A glutamate on one of the target's helices meets both helices of the starting binder, pairing with an arginine, hydrogen bonding to an asparagine and lying against a leucine and a phenylalanine. The target is an HTH tetR-type domain-containing protein from Paucilactobacillus nenjiangensis, and its partner is a 64-residue minibinder. All structures and binding outcomes here are computed, and none has been measured.

Target sequence: MAESTKQHIIKTFLNLSQKKSPEKISVSAIMTASNMQRENFYYYFTDRECLIKDTLTYLLFDSFSHLLKNESLSKVNKRVLEMIKENRNFYTDLLSPRNEFSFKMTYCHTSVEVMHAYLLENFGAEISKEDLFAIKLYAYGQNSIMYEWLDAGAREPVDELVNLLDASLPARLQQYFKTNTRSITY

Starting binder: MKYTKQEKKVIKLLLKNLREAEDKFKEAVEDDSVSSKDLAFKEELFTFRASFLESMLEYYKEKH

In silico complex, binder last:
Amino acid sequence: MAESTKQHIIKTFLNLSQKKSPEKISVSAIMTASNMQRENFYYYFTDRECLIKDTLTYLLFDSFSHLLKNESLSKVNKRVLEMIKENRNFYTDLLSPRNEFSFKMTYCHTSVEVMHAYLLENFGAEISKEDLFAIKLYAYGQNSIMYEWLDAGAREPVDELVNLLDASLPARLQQYFKTNTRSITY
Amino acid sequence: MKYTKQEKKVIKLLLKNLREAEDKFKEAVEDDSVSSKDLAFKEELFTFRASFLESMLEYYKEKH
């Protein structure tokens, strides 16, 4: 499928952010790199904050789409962590003291919504309050570990983190999510 | 376009969540005791859930 103009601008922004803080990247710089006139930015985005929000939505939905295609949770988590590492300047900017409260809260609520939607799509079951709590616990724990990992420079290898996350999946959720068959902690 | 039973359930969930976020944002706008930080979060979650629903609907459209 052909990339939309909005996606083109988002990807250009992410590429520029690989070398400097997203905060320091002007609208003009983004649009010059996109081969577009500066004024066209405002047709797609109200302001830079809308670009940042849409960029995060783009990154999150990319990962979620793989879960909907019944790829294993292990593969999805690997993709998530690889995308975070590849775009670490973007995510580190969202974790700055100015942004972190809103980002962390939104990301956690969205992660829970994503996992809930996946369960509904694939199992059609009435999800118990115990299932929802387990989803919340796992998603919040996973996100907190990701924030800590980023703050420490993202040094722990992605595959090692995925193995630890797989081993930590609550027992009641194991019926819903496929993981690697390797078991090292049970 | 016709949605499957499972897709309808997902859309219903996402709509419910979007309405809840919208309602909480509107309540926060009228509440002088809400910090600017918390107001920003409520607005962000509302707009994010709207964008996520749009992405999901587009995903279903392309799937069919």

That glutamate is target Glu113. Each variant is made from the best design so far, called the parent, and compared with it.

Variant K37I/F52W is predicted to be a compromised binder. On the binder's second helix, Ile37 loses the contact that lysine makes with target Phe101. Trp52 keeps target Phe61, Phe64 and Val114 but trades Glu113 for Leu60 and Thr110, while binder Met56 loses Phe64. The larger ring may crowd its neighbour, though either replacement could be responsible.

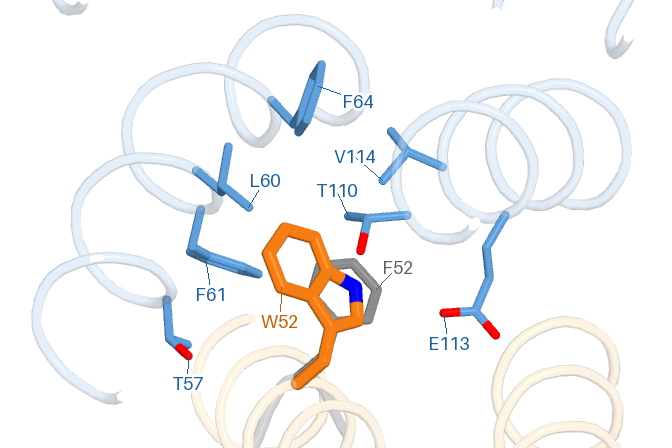
F52W near target Phe61, Phe64 and Val114, with the old side chain gray, the new one orange and target residues blue. In every panel, a dashed line is a polar contact in that particular model; some don't hold up in repeat predictions, and the text doesn't count them.

Per the model, K9H with L13F, both on the first helix, probably lowers affinity. Binder Phe13 adds target Glu113 and Ala117 to leucine's contacts with His116 and Leu120. However, binder His9 only grazes Leu120 and lacks lysine's hydrogen bond to the target Gly124 backbone, a loss the extra packing may not repay.

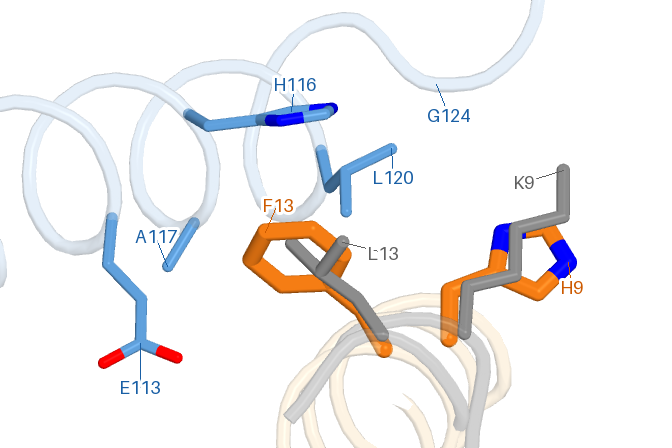
L13F and K9H with target Glu113, His116, Ala117, Leu120 and Gly124.

The L45V variant's predicted binding parallels the parent's. The shorter side chain leaves target His109 and hardly reaches Met105, but binder Phe48 picks up His109. Gains and losses elsewhere appear to balance, and leucine stays.

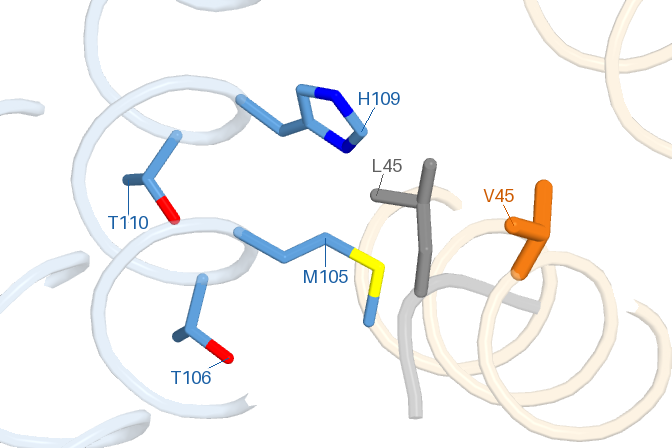
L45V beside target Met105 and His109.

E44D with Y60F leaves the modelled hold on the target as it was. Binder Asp44 keeps glutamate's hydrogen bond to target Ser102 and gains a salt bridge to Lys53. Binder Phe60, lacking tyrosine's hydroxyl, loses a hydrogen bond to target Glu121. The pair is not kept.

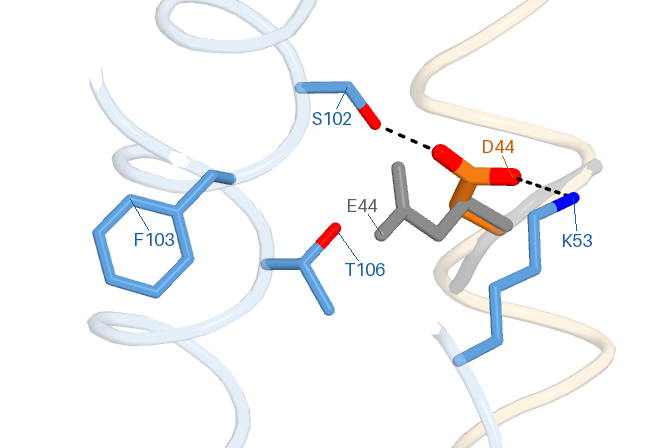
E44D with target Lys53, Ser102 and Thr106.

Variant E44D, on its own, behaves as an improved binder in the prediction and becomes the parent. Aspartate gives up packing on target Thr106, but its shorter arm seems to place the carboxylate well for both Lys53 and Ser102, despite nearby target Glu49. This suggests that Y60F cancels the gain in the previous variant: a neutral pair can hide a useful replacement.

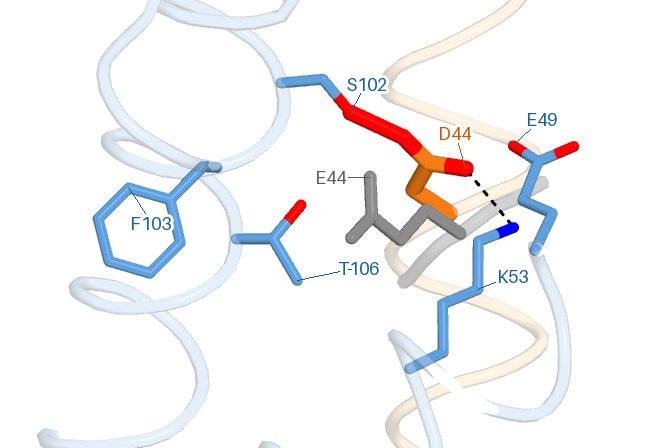
E44D among target Glu49, Lys53, Ser102 and Thr106.

L14R, on the first helix, is expected to lower affinity. Arginine packs against target Glu113 as leucine does and adds a salt bridge. Yet binder Arg49 stops packing there, and binder Lys63 loses its salt bridge to target Glu121. The new charge pair apparently comes at the expense of established contacts.

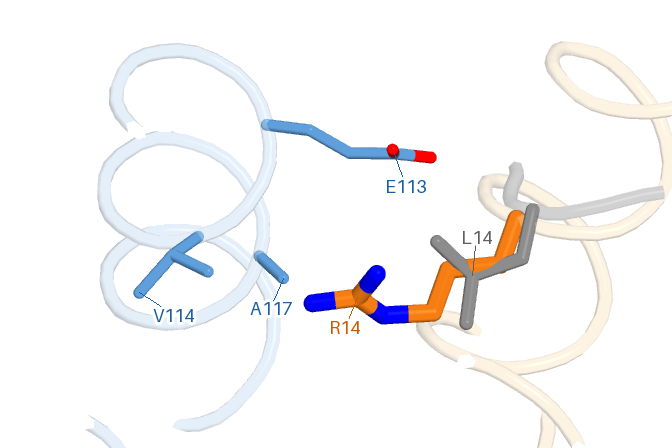
L14R near target Glu113, Val114 and Ala117.

The R49M/Y60L variant underperforms the parent in predicted binding. Binder Met49 cannot form arginine's salt bridge to target Glu113, and binder Leu60 loses tyrosine's hydrogen bond to target Glu121 without finding another steady contact. Both replacements take a polar partner from a carboxylate, which plausibly explains the decline.

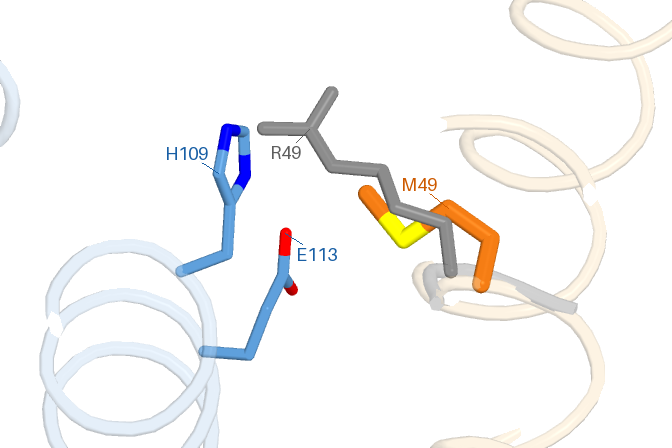
R49M beside target His109 and Glu113.

K37Q with F48M makes the computed hold tighter, and both are carried forward. Binder Gln37 retains the contact with target Phe101. Binder Met48 keeps target Leu56 and Thr106 and adds Lys53 and Thr110, while binder Asp44 and Thr47 also settle against Lys53. Flexible methionine may fit this surface better than a rigid ring, although neither replacement is tested alone.

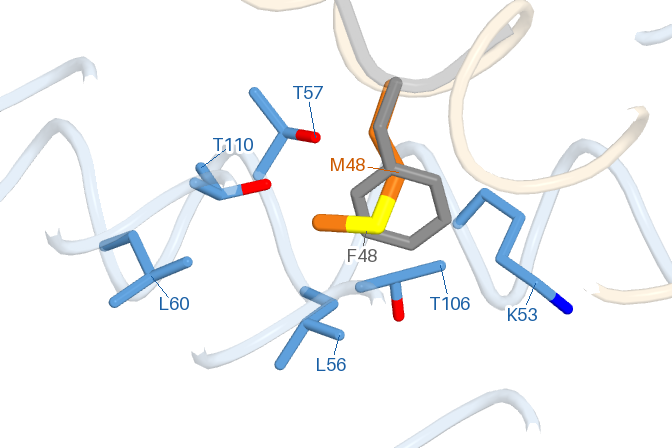
F48M with target Lys53, Leu56, Thr106 and Thr110.

Variant Q6N/M56Q is modelled as an improved binder and becomes the parent. Early in the first helix, Asn6 gives up glutamine's contact with target Gly124 but hydrogen bonds to the backbone of Glu121. Binder Gln56 keeps target Leu68 while losing Phe61 and Phe64. The shorter amide's new bond is a plausible source of the gain, but the credit belongs to the pair.

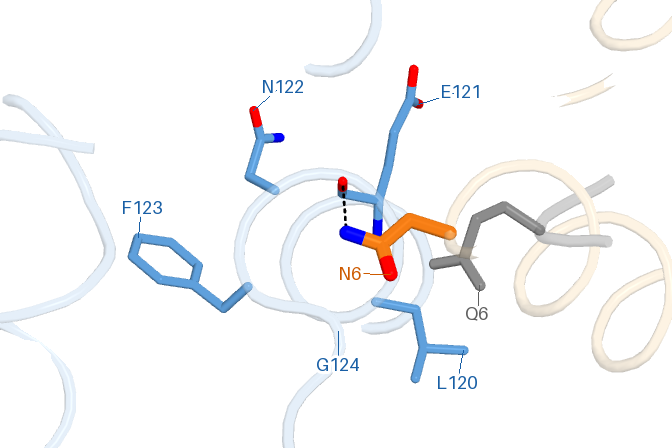
Q6N beside the target stretch from Leu120 to Gly124.

According to the model, V10N with Q37L probably lowers affinity sharply. Binder Val10 lies against target Ala117, Leu120 and Glu121, whereas asparagine keeps only Ala117. Binder Leu37 touches target Arg98 and Phe101 just as glutamine does. Suspicion therefore falls on the polar amide in a largely nonpolar spot, though binder Phe41 also loses its contacts with target Ser102.

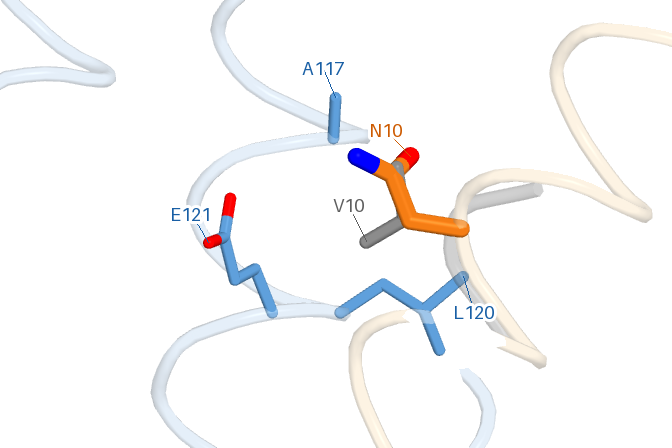
V10N with target Ala117, Leu120 and Glu121.

The A40E/K63N variant's predicted binding falls far below the parent's. Binder Ala40 rests against target Arg98 and makes a backbone hydrogen bond to Ser102, while the larger glutamate merely brushes target Lys53. Binder Asn63 loses lysine's salt bridge to target Glu121. Either the lost close fit or the lost charge pair could be costly.

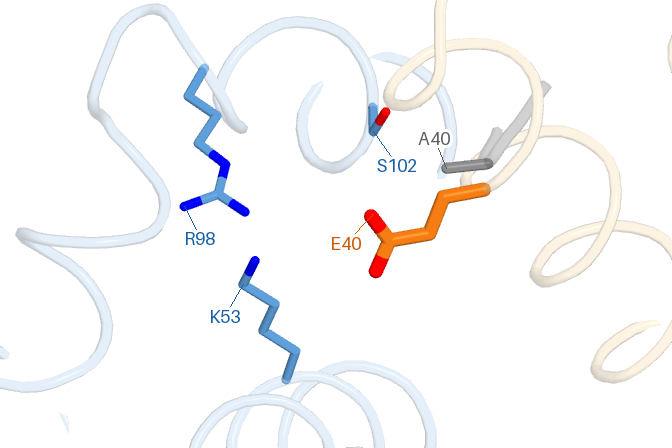
A40E near target Lys53, Arg98 and Ser102.

Q56Y with E58A leaves the modelled hold looser. Binder Tyr56 exchanges target Leu68 for Phe61, Phe64 and a hydrogen bond to Glu121, and binder position 58 has no lasting contact before or after. These local contacts do not explain the decline, though elsewhere binder Asn17 loses packing on target Glu113 and binder Phe41 its backbone bond to target Ser102.

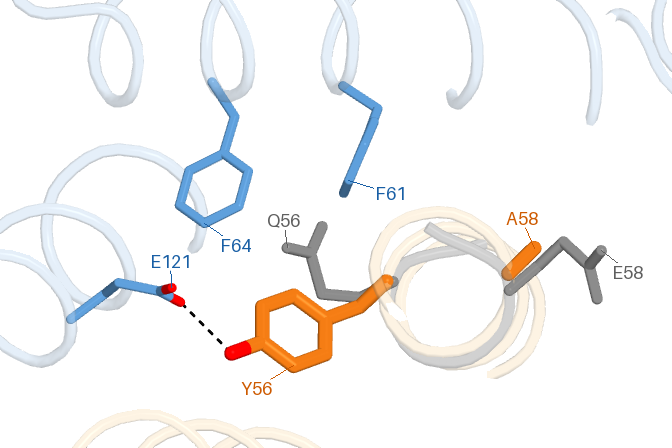
Q56Y and E58A with target Phe61, Phe64 and Glu121, the old binder laid onto the new pose.

Variant E7R is predicted to be a severely compromised binder. Binder Glu7 sits close to target Glu121, so reversing its charge looks attractive on paper. But arginine packs there without a salt bridge, the pose shifts, and binder Gln37 and Ala40 lose target Phe101 and Arg98, respectively. Removing an apparent repulsion can evidently disturb distant contacts.

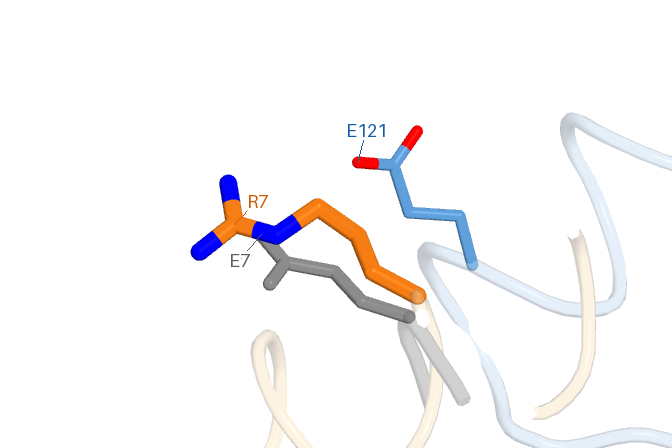
E7R beside target Glu121.

The model suggests that N6Q with E58K lowers affinity. Restoring binder Gln6 keeps the packing on target Glu121 but removes the bond to its backbone, while binder Lys58, replacing a glutamate with no steady partner, scarcely reaches target Met1. This fits a preference for the shorter amide at position 6 without proving it.

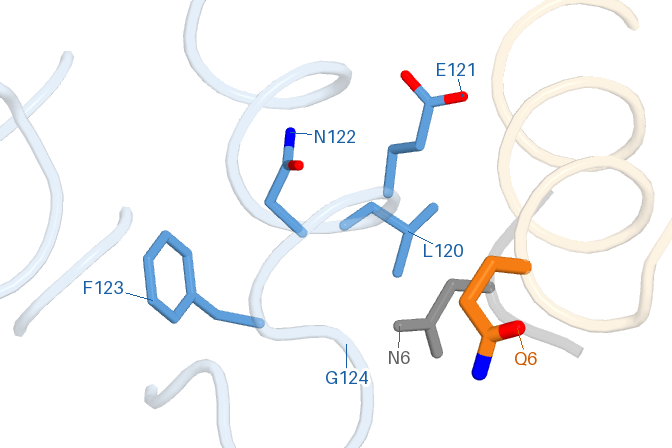
N6Q with target Glu121 and its neighbours.

The Q37F/D44V variant greatly underperforms the parent in computed binding. Binder Val44 loses aspartate's bonds to target Lys53 and Ser102 and lies against Asp54 and Thr57. The binder sits differently, and its Phe37 leaves target Arg98 and Phe101 for Lys53, Asn99 and Ser102. Losing the carboxylate may remove an anchor, though the new ring could contribute.

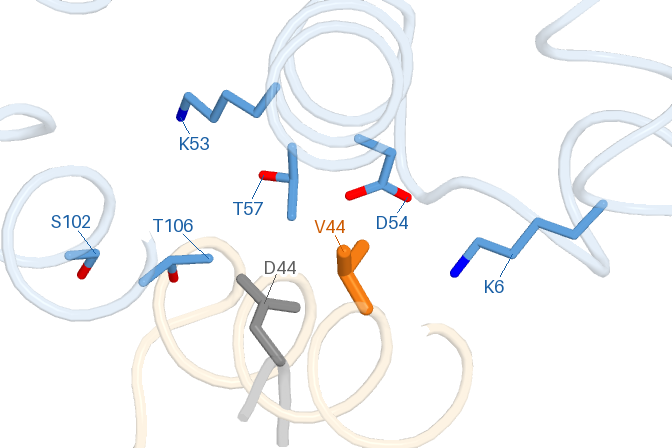
D44V among target Lys53, Asp54, Thr57 and Ser102.

N6A with D44S leaves the predicted hold far looser. Binder Ala6 still touches target Glu121 but lacks asparagine's hydrogen bond. Binder Ser44 bonds to target Asp54 in place of Lys53 and Ser102, and the pose again moves, perhaps because both helices lose polar attachments.

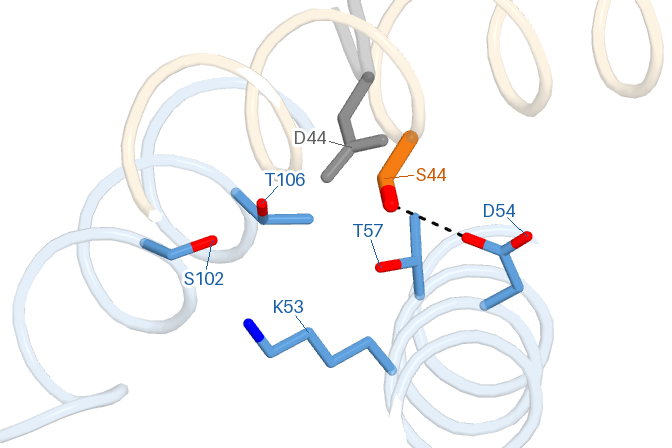
D44S with target Lys53, Asp54 and Ser102.

Variant D44S alone is also modelled as a severely compromised binder. Serine touches target Lys53 and hydrogen bonds to Thr57, but the salt bridge and the Ser102 bond are gone. Binder Gln37 and Ala40 lose contacts too. This isolates position 44 and suggests that being short and polar is not enough without the negative charge.

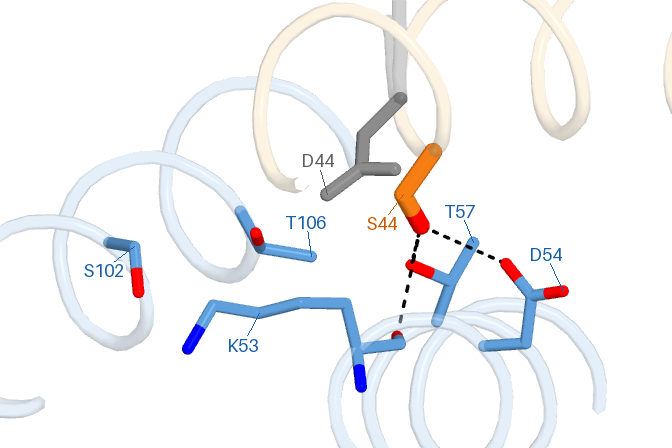
D44S with target Lys53, Thr57 and Ser102.

The best design carries Q6N, K37Q, E44D, F48M and M56Q, and is predicted to bind far better than the starting one, with a confidently modelled interface.

Final binder: MKYTKNEKKVIKLLLKNLREAEDKFKEAVEDDSVSSQDLAFKEDLFTMRASFLESQLEYYKEKH

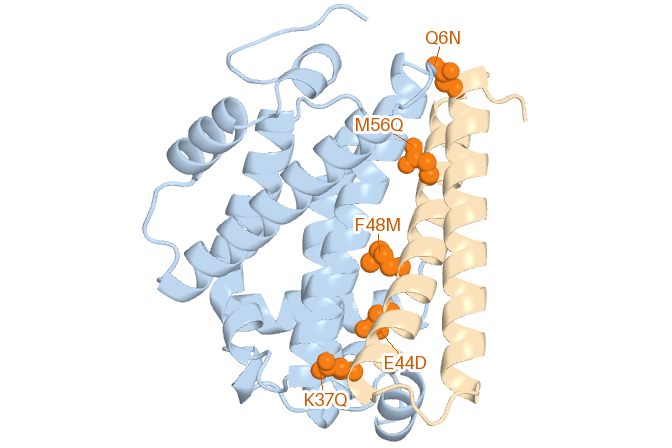
The whole final complex, with the target pale blue, the binder pale orange and side chains that differ from the start as orange spheres.

The predictions most clearly favor aspartate at binder position 44, where a short acid reaches both target Lys53 and Ser102. They also favor polar partners for the target's glutamates: binder Arg49 for Glu113, and binder Asn6, Tyr60 and Lys63 for the backbone and side chain of Glu121. For packing, they favor nonpolar Val10 and Leu14, small Ala40, flexible Met48 and aromatic Phe52 on the binder, accompanied by glutamines at 37 and 56. Most of these preferences rest on paired replacements and are less certain than that for Asp44.

Binder position 45 tolerates valine, but the predictions argue against removing the charge at 44, placing arginine at 7 or 14 and, more tentatively, adding bulkier rings at 13, 37, 52 or 56. They favor new contacts that leave the binder's pose and its main polar bonds in place.